Minibinder against the C-terminal domain of a TetR family transcriptional regulator

The target is a TetR family transcriptional regulator C-terminal domain-containing protein from Bacillota, and the binder is a 93-residue minibinder.
Target sequence: MEQLIREIFESELDIVIEEFNEHFSWEDSFILAAKFILDNEKAIRHMYQSDYKAEVEKYVFSMAGEVMSKYVSHISKETRAKDIDINLISYFYQCALSSALIQWIATNMKTDPVVIANRIGKLLDGNILLSLKRSENLEKVTQSIEIE
Starting binder sequence: GRRRRRRRARRIERRIDDAKREVRRLARRIARVKKQLKAAMEEFADADDDDDEAEDFREVKELFDELFALFRKLFRAALNLAFLYRQLARAIS

Structure prediction before any mutation:
């Protein structure tokens, strides 16, 4: 009985971890953010058509940075990627995520965000990990190697 | 031995129970803040003048910042729970 209970808990934990990681990817973050925006459409439209537009865009950029920084950092634990490259990759995806959301709002949320995000997700699948692995071999430390 | 393994396993199980309570506490707090944020968003959308609008926007911003901080805490709590489950599996193997 106690062993079976533990096996159930481990299965539930795997589901929680998988769902948590899924919500952090670029495409999942875009879909989650778009759902939040649509659920609050009246208020978001009001903000975007008012003196608060710039502050909304600043928030979107800041939020995208935190989300992508955590996601890239999490994936980087499986690699020996250099800190500067982790930051550069995170910044690149921060710009992509925030700009995609801001443009979607600016066009009155007409495009189905799930379709676009899922397509981009398929096209870019594995690219963050691949980029991080490239970091391991990009830097050449000629000074250290040529100490004779 | 077997007695030391059982004591370690019971200690880990108690920490798992505490961690699960923390996850549940954070989830309830998130639900409350989400409701407050929804109401604040609606109040901002319906504001009648610029002063009310500015105050309502400040409330929206504060609630959103709180919500995001709670998600960060929940993420950390979930990782701690995962760590404890791995320790338990190791202790009973």
């Amino acid at each position: 009985m106690e062993q079976l209970i533990r096996e159930i808990f481990e299965s539930e934990l795997d589901i929680v971890i998988e769902e948590f990681n899924e919500h952090f990817s670029w495409e999942d973050s875009f879909i989650l953010a778009a759902k939040f925006i649509l659920d609050n459409e009246k208020a978001i439209r009001h903000m975007y058509q008012s003196d608060y537009k710039a502050e909304v865009e600043k928030y979107v950029f800041s939020m995208a940075g935190e989300v992508m920084s955590k996601y890239v950092s999490h994936i980087s634990k499986e690699t020996r990627a250099k800190d500067i490259d982790i930051n550069l990759i995170s910044y690149f995806y921060q710009c992509a995520l925030s700009s995609a959301l801001i443009q979607w709002i600016a066009t009155n949320m007409k495009t189905d965000p799930v379709v676009i995000a899922n397509r981009i997700g398929k096209l870019l699948d594995g690219n963050i990990l691949l980029s991080l692995k490239r970091s391991e071999n990009l830097e050449k430390v000629t000074q250290s190697i040529e100490i004779e | 031995g077997r007695r030391r393994r059982r004591r370690r396993a019971r200690r880990i199980e108690r920490r798992i129970d505490d961690a699960k309570r923390e996850v549940r506490r954070l989830a309830r707090r998130i639900a409350r803040v989400k409701k407050q944020l929804k109401a604040a968003m609606e109040e901002f959308a319906d504001a009648d003048d610029d002063d009310d609008e500015a105050e309502d926007f400040r409330e929206v911003k504060e609630l959103f910042d709180e919500l995001f901080a709670l998600f960060r805490k929940l993420f950390r709590a979930a990782l701690n729970l995962a760590f404890l489950y791995r320790q338990l599996a190791r202790a009973i193997s």
Structures and outcomes alike were computed, not measured: the effect of each sequence change was inferred from a model's prediction of the complex.

The first variant carried one swap in the starting design, L37W. L37 sits in the binder's helix 1, where its side chain lay against the target's F36. Affinity for the target after L37W was predicted to be greatly reduced, and the starting design remained the best design so far. The model did not settle on a trustworthy placement for this variant, so there are no new contacts to read. One possible reason is size: tryptophan is much bulkier than leucine, and the space beside F36 may not admit it.

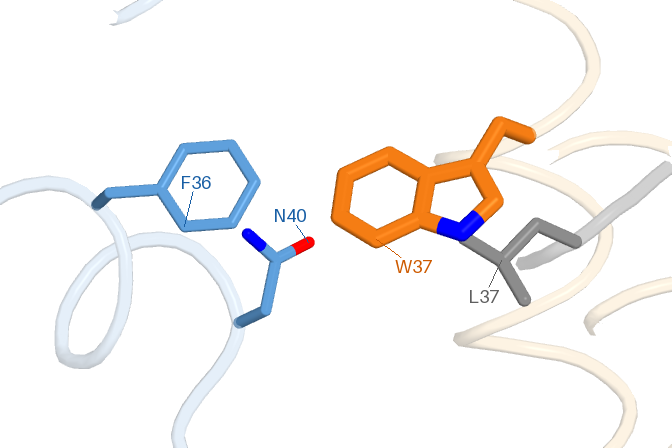
Close-up of L37W near the target's F36 and N40, with the old side chain in gray, the new one in orange and the target's residues in blue. Dashes in these pictures mark polar contacts in a single prediction; some don't hold up in repeat predictions, and the text doesn't count them.

The next variant was F75Y, again in the starting design. F75 lies in the binder's helix 2 and made only slight contact with the target's F20. For the F75Y variant, predicted affinity for the target relative to the best design so far rose, and Y75 was carried forward. The new tyrosine lay against the target's F20, F24 and K70. The whole pose shifted as well: the binder's Y85 now met the target's E12 and its I92 met I5, while the backbone hydrogen bond from the binder's A54 to Y52 was lost. The binder's R72 also moved away from K70, which carries the same charge. The likely gain is the fuller contact of residue 75 with the two target phenylalanines, though the shift in pose makes it hard to assign the whole effect to one side chain.

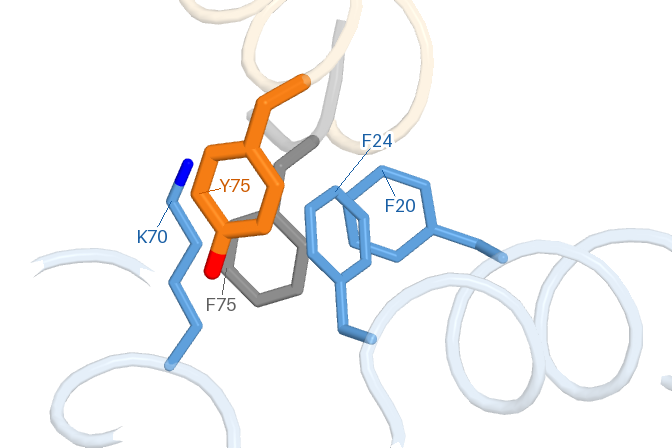
Close-up of F75Y, with the target's F20, F24 and K70.

K61A followed. K61 is in the binder's helix 2, and in this pose its side chain rested on the target's Y59. The K61A substitution was predicted to be neutral with respect to affinity for the target, so K61 stayed. The much smaller A61 still touched Y59, which may be why so little changed: the long charged side chain seems not to have been essential here.

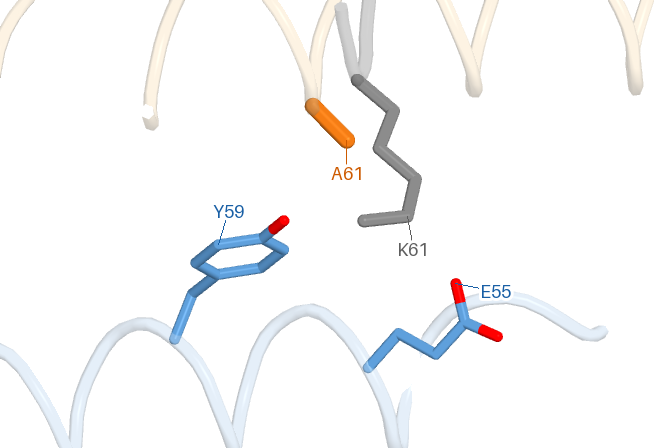
Close-up of K61A, with the target's E55 and Y59.

Next came A82I. A82, also in the binder's helix 2, just grazed the target's L13. Affinity for the target after A82I was predicted to be improved, and I82 joined Y75 in the best design so far. The isoleucine reached the target's V16, I17 and F20. Nearby, the binder's L79 gained contact with F20, and the backbone of its I92 formed a hydrogen bond to R6. The plain inference is that this part of the target is greasy, and a larger nonpolar side chain covers more of it than alanine can.

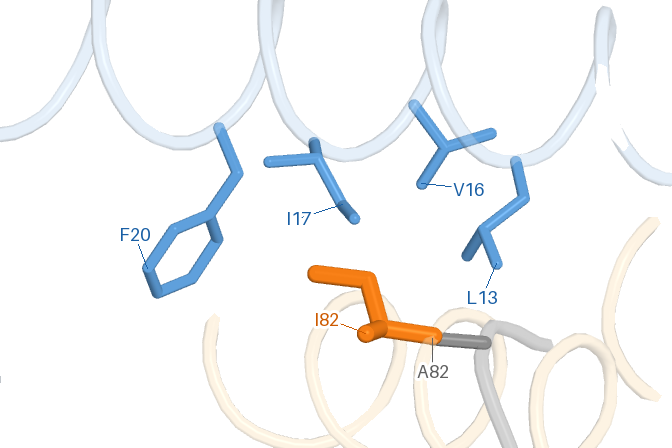
Close-up of A82I, with the target's L13, V16, I17 and F20.

The Y75F variant put phenylalanine back at position 75, now alongside I82. Y75 had been touching the target's F20, F24 and K70. For the Y75F variant, affinity for the target relative to the best design so far was predicted to fall, and Y75 was kept. F75 still touched F20 and K70 but no longer F24. The pose moved again, and three other contacts went with it: the binder's I82 with I17, its Y85 with V16 and its R86 with L13. As with the earlier swap here, the prediction tracked how well residue 75 covered the F20 and F24 pair.

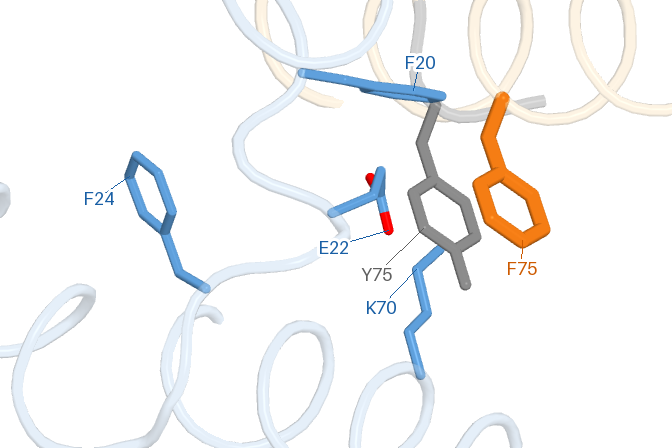
Close-up of Y75F, with the target's F20, E22, F24 and K70.

K38Y moved attention to the binder's helix 1. The side chain of K38 made a hydrogen bond to the backbone of the target's D39. The K38Y substitution was predicted to enhance affinity for the target, and Y38 was carried forward. The tyrosine lay against the target's F36 and D39 and kept a hydrogen bond to D39. Tyrosine probably suits this spot because it is both aromatic and polar: its ring can cover F36 while the side chain as a whole stays compatible with the neighboring acid.

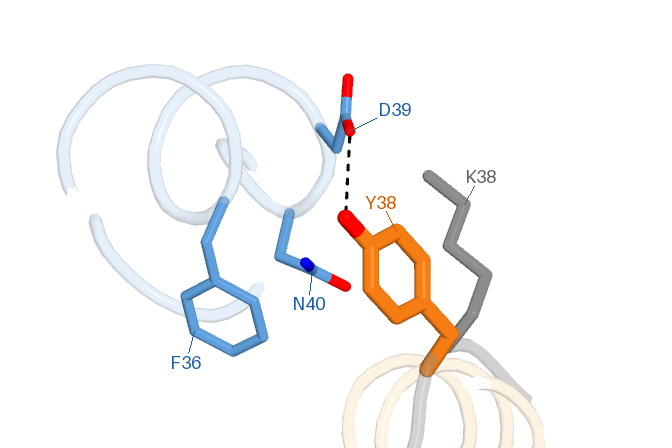
Close-up of K38Y, with the target's F36, D39 and N40.

F57I came next. F57, in the binder's helix 2, touched the target's M47, Y52 and E55. Affinity for the target after F57I was predicted to be reduced, so F57 remained. I57 kept M47 and Y52 but lost E55. Elsewhere the binder's F64 picked up F36, and its D65 no longer lay against Y59. The smaller, non-aromatic side chain probably fills this site less completely, and the new contact at F64 did not make up for it.

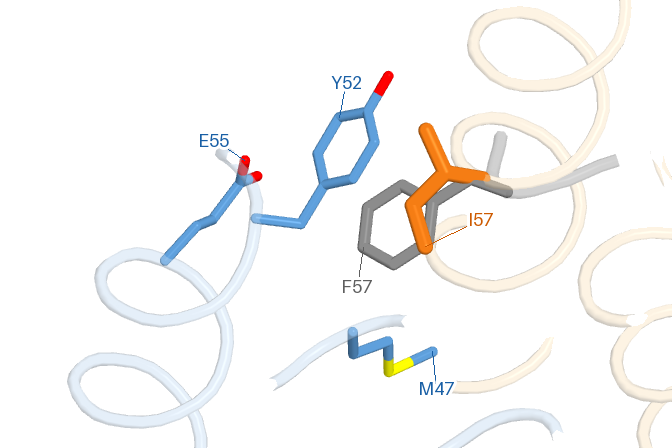
Close-up of F57I, with the target's M47, Y52 and E55.

The following variant combined three swaps: F44Y, L67T and A89L. F44, in the binder's helix 1, touched the target's A43, H46, M47 and Y52. L67 and A89, both in helix 2, had no steady contact with the target. For the F44Y, L67T, A89L variant, affinity for the target relative to the best design so far was predicted to rise, and all three swaps were carried forward. Y44 kept the same four neighbors, T67 still touched nothing, and L89 now met the target's F9 and E10. The binder's E13 also reached F9 and its R72 lay against E66, while its E53 lost both its hydrogen bond and its packing with H46. The new contact at L89 is the most visible change and fits a nonpolar side chain beside F9, but the three swaps were not tested apart, so none can be given the credit.

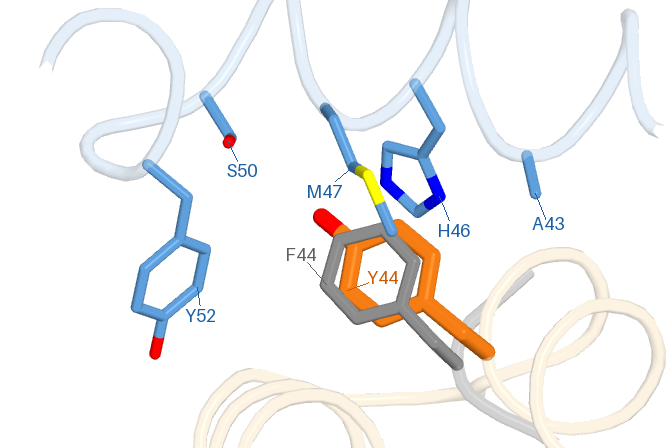
Close-up of F44Y, with the target's A43, H46, M47, S50 and Y52.

Another triple followed: Y44R, R72K and L88A. Y44 touched the target's A43, H46, M47 and Y52. R72, in helix 2, both packed against the target's E66 and formed a salt bridge with it, and L88, farther along that helix, lay against F9. The Y44R, R72K, L88A combination was predicted to reduce affinity for the target by a large margin, and none of it was kept. The model gave no reliable placement, so the new side chains cannot be described. Losing nonpolar contact at 44 and 88 is a plausible cause, since R72K at least keeps the positive charge, but the combination does not show which swap did the damage.

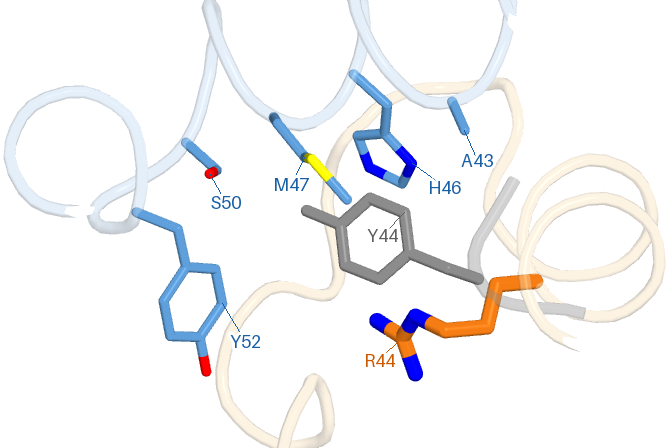
Close-up of Y44R, laid onto the earlier design's pose, with the target's A43, H46, M47, S50 and Y52.

I82F returned to position 82, where I82 was touching the target's V16, I17 and F20. Affinity for the target after I82F was predicted to be reduced, and I82 stayed. F82 only brushed L13. Some contacts appeared elsewhere: the binder's K20 formed a salt bridge with E12, its V60 met M47 and its F64 met F36. Others went: E13 with F9, the packing of R72 on E66, and L79 with F20. The larger, flat ring apparently does not fit where isoleucine does, so more nonpolar bulk is not automatically better at this position.

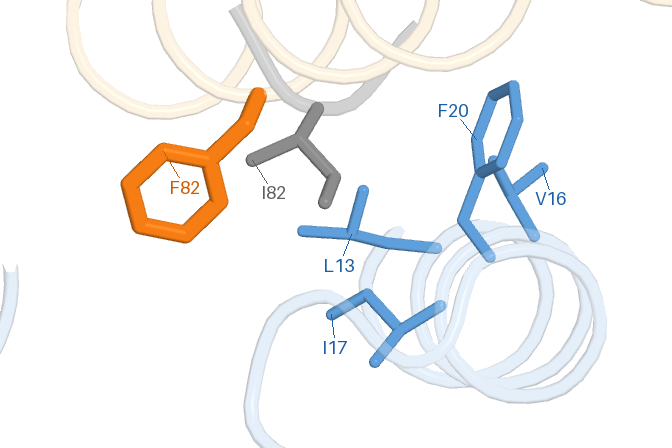
Close-up of I82F, with the target's L13, V16, I17 and F20.

Y75L tried a third side chain at position 75. Y75 was again touching the target's F20, F24 and K70. For the Y75L variant, affinity for the target relative to the best design so far was predicted to stay level, and Y75 was retained. L75 kept all three neighbors and added E66. Around it, the binder's K61 exchanged its salt bridge with E55 for a hydrogen bond to Y59, F71 met V67 and L79 met K70. Leucine has no hydroxyl, so that group does not look indispensable; keeping both F20 and F24 covered fits all three results at this position better.

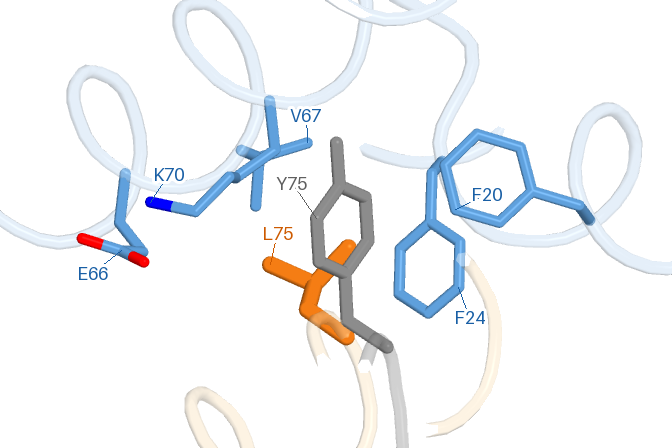
Close-up of Y75L, with the target's F20, F24, E66, V67 and K70.

F68V changed a residue in the middle of helix 2. F68 touched the target's M63 and E66. The F68V substitution was predicted to be neutral with respect to affinity for the target, and F68 stayed. V68 held on to M63 and let go of E66. The contact with M63 may be enough here, and a nonpolar side chain smaller than phenylalanine can provide it.

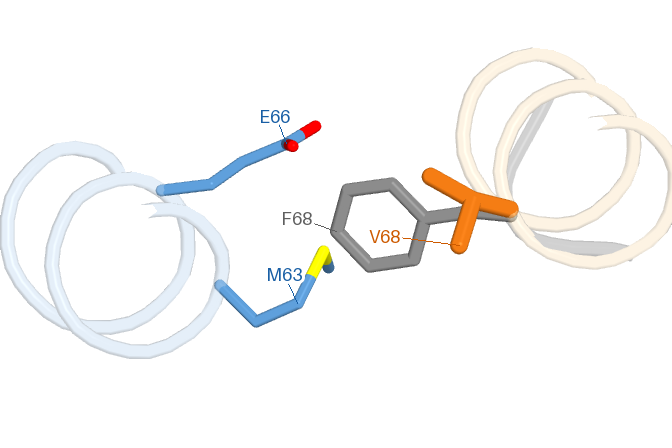
Close-up of F68V, with the target's M63 and E66.

The next variant joined M41A, A54T and F68L. M41, in the binder's helix 1, touched five target residues: F36, N40, A43, I44 and M47. A54, near the start of helix 2, made only marginal contact with Y52, and F68 again touched M63 and E66. Affinity for the target after M41A, A54T and F68L was predicted to be greatly reduced, and the best design so far was left unchanged. No dependable pose emerged. M41A removes the most contact and is the likeliest cause, especially as F68V had been tolerated, but this is an inference from a combination, not an isolated result.

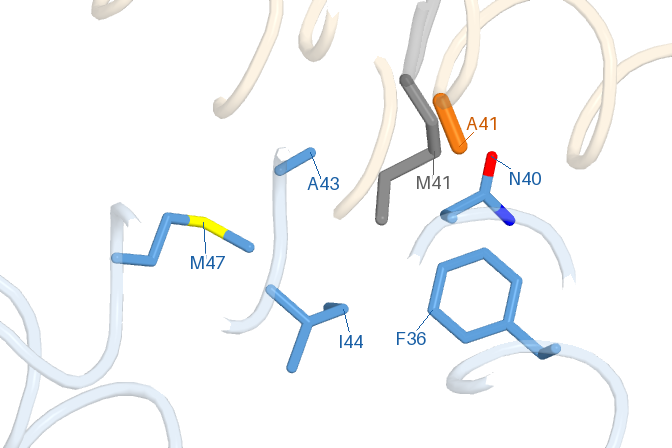
Close-up of M41A, with the target's F36, N40, A43, I44 and M47.

F71Y came next. F71, in helix 2, made only a fleeting contact with the target's F24. For the F71Y variant, affinity for the target relative to the best design so far was predicted to stay level, and F71 was kept. Y71 had the same marginal contact with F24. A side chain at the rim of the interface has little to gain or lose from one added hydroxyl.

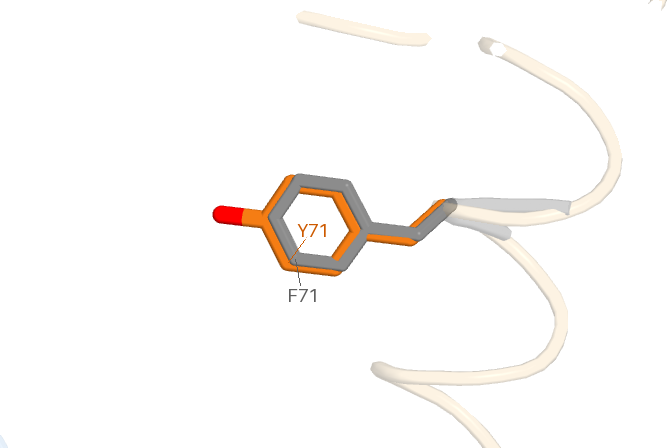
Close-up of F71Y, where no target residue is close enough to be drawn.

Three swaps in helix 2 were then combined: K61A, F71N and A78W. K61 was touching the target's E55 and Y59, with a salt bridge to E55; F71 was at the margin near F24; and A78 lay against F20. The K61A, F71N, A78W combination was predicted to enhance affinity for the target, and all three were carried forward. A61 still touched Y59 and now made a backbone hydrogen bond to it, while N71 stayed marginal. W78 met the target's E19, F20, H23 and F24, and its side chain formed a hydrogen bond to the backbone of V16. The binder's Y44 and E53 each gained a hydrogen bond to H46, and F64 met F36. Against that, M41 lost A43, A45 lost K42, and D46 lost its salt bridge with K42. The broad aromatic contact at 78 is the most obvious candidate for the gain, but the swaps were not separated.

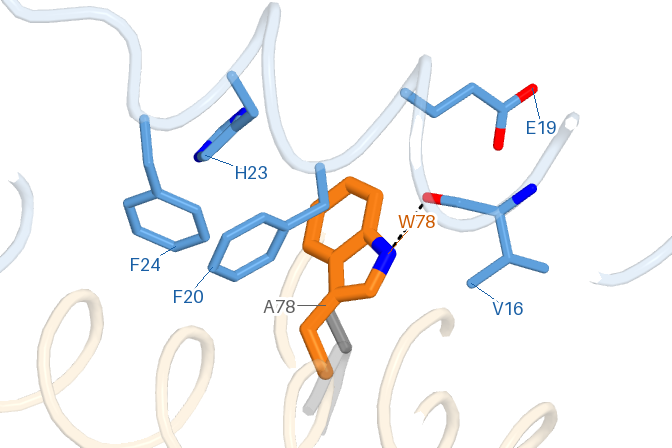
Close-up of A78W, with the target's V16, E19, F20, H23 and F24.

R11E, F68M and W78F were combined next. R11, in helix 1, had no steady contact with the target. F68 now touched Y59, S62 and M63, and W78 had the contacts just described. Affinity for the target after R11E, F68M and W78F was predicted to be unchanged, and none of the three was adopted. E11 still touched nothing. M68 met M63 and E66, and F78 kept E19, F20, H23 and F24 and lay against V16, without the hydrogen bond. The binder's contacts with K42 returned, as did M41 with A43, while the hydrogen bonds from Y44 and E53 to H46 and from the backbone of A61 to Y59 were lost. These changes may simply offset one another.

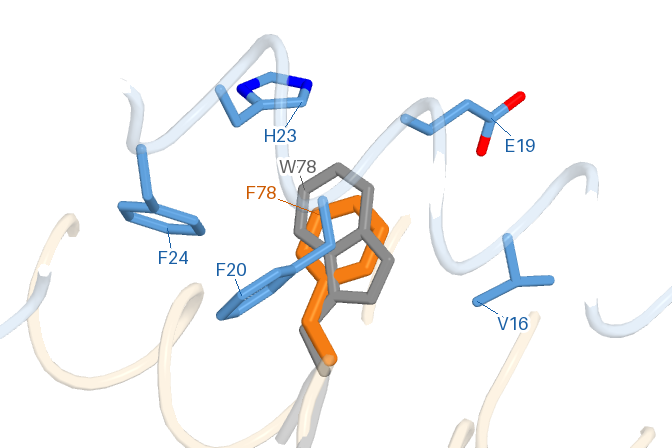
Close-up of W78F from the variant with R11E and F68M, with the target's V16, E19, F20, H23 and F24.

W78F was also tried alone. W78 had the same contacts as before, including the hydrogen bond to the backbone of V16. For the W78F variant, affinity for the target relative to the best design so far was predicted to stay level, and W78 remained. F78 again covered V16, E19, F20, H23 and F24, and the only loss elsewhere was the binder's L74 with H23. An aromatic ring appears to be what matters here, with tryptophan's hydrogen bond adding little that the prediction can detect.

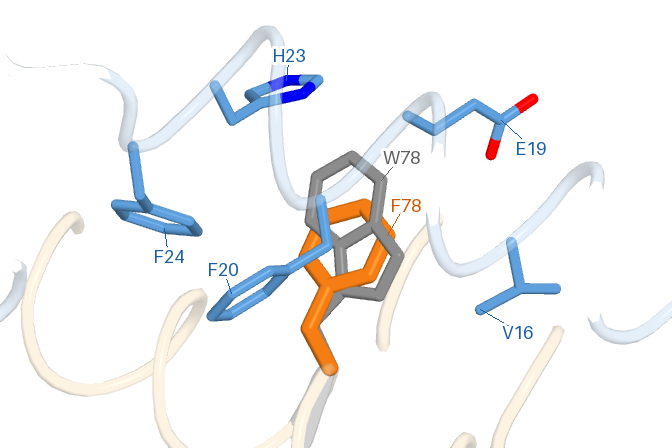
Close-up of W78F as a single swap, with the target's V16, E19, F20, H23 and F24.

I92L changed a residue at the far end of helix 2, where I92 touched the target's R6. The I92L substitution was predicted to be neutral with respect to affinity for the target, and I92 was kept. L92 met F9 instead of R6. The binder's K20 gained a salt bridge with E12 and its A45 met K42, while L74 lost F24. Two nonpolar side chains of equal size seem interchangeable here, each finding a neighbor.

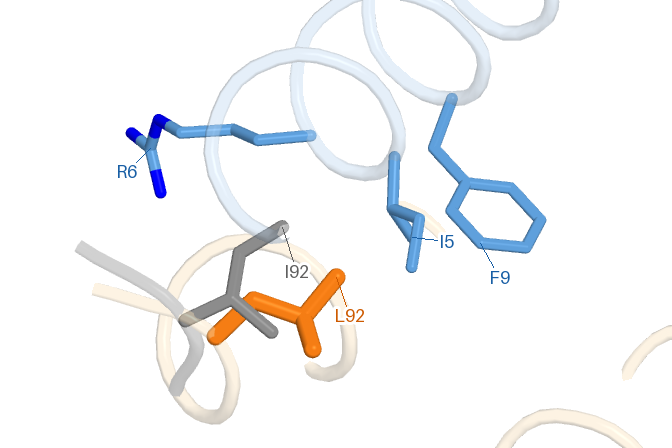
Close-up of I92L, with the target's I5, R6 and F9.

The best design overall is therefore the one that carries K38Y, F44Y, K61A, L67T, F71N, F75Y, A78W, A82I and A89L, and it was predicted to bind far better than the starting design.
Best design sequence: GRRRRRRRARRIERRIDDAKREVRRLARRIARVKKQLYAAMEEYADADDDDDEAEDFREVAELFDETFALNRKLYRAWLNLIFLYRQLLRAIS

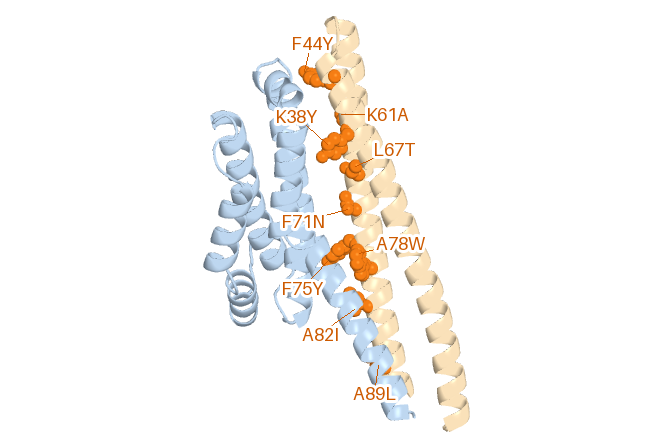
The whole complex of the best design, with the target in pale blue, the binder in pale orange and the side chains that differ from the start as orange spheres.

What the predictions favor for this target is a long, mostly nonpolar contact along the binder's two helices, with polar groups placed at a few specific points.

In helix 1, the binder's L37, Y38, M41 and Y44 cover the target's F36, N40, I44 and M47. Position 37 favors leucine over tryptophan. Position 38 favors tyrosine, which pairs contact on F36 with a hydrogen bond to D39. Position 41 probably needs a long nonpolar side chain, though alanine was seen only in a failed combination. Position 44 accepts an aromatic residue; arginine is best avoided there, with the same reservation.

In helix 2, F57 should stay aromatic to cover M47, Y52 and E55. Positions 75, 78 and 82 meet the target's greasy stretch around V16, I17, F20 and F24. At 75, tyrosine and leucine were predicted to be equivalent and phenylalanine weaker, so coverage of both F20 and F24 is the better guide than any single chemical group. At 78, tryptophan and phenylalanine were level, so a large aromatic residue is the aim. At 82, isoleucine was favored over both the smaller alanine and the larger phenylalanine. Near the end of the helix, leucines at 88 and 89 lie against the target's F9, and nonpolar residues seem right there, although neither position was tested alone.

Some positions are forgiving. Valine did as well as phenylalanine at 68, leucine as well as isoleucine at 92, and alanine as well as lysine at 61. Position 71 sits at the margin, where a hydroxyl made no difference. These are the places to adjust other properties of the binder at little predicted cost.

Among the polar contacts, R72 with the target's E66 and Y38 with D39 are sensible to preserve. The hydrogen bonds to H46 came and went without a matching change in outcome, so they look less decisive.

What to avoid, then, is extra bulk where the fit is already close, as at 37 and 82, and trimming the side chains that cover the target's nonpolar surface, as at 57.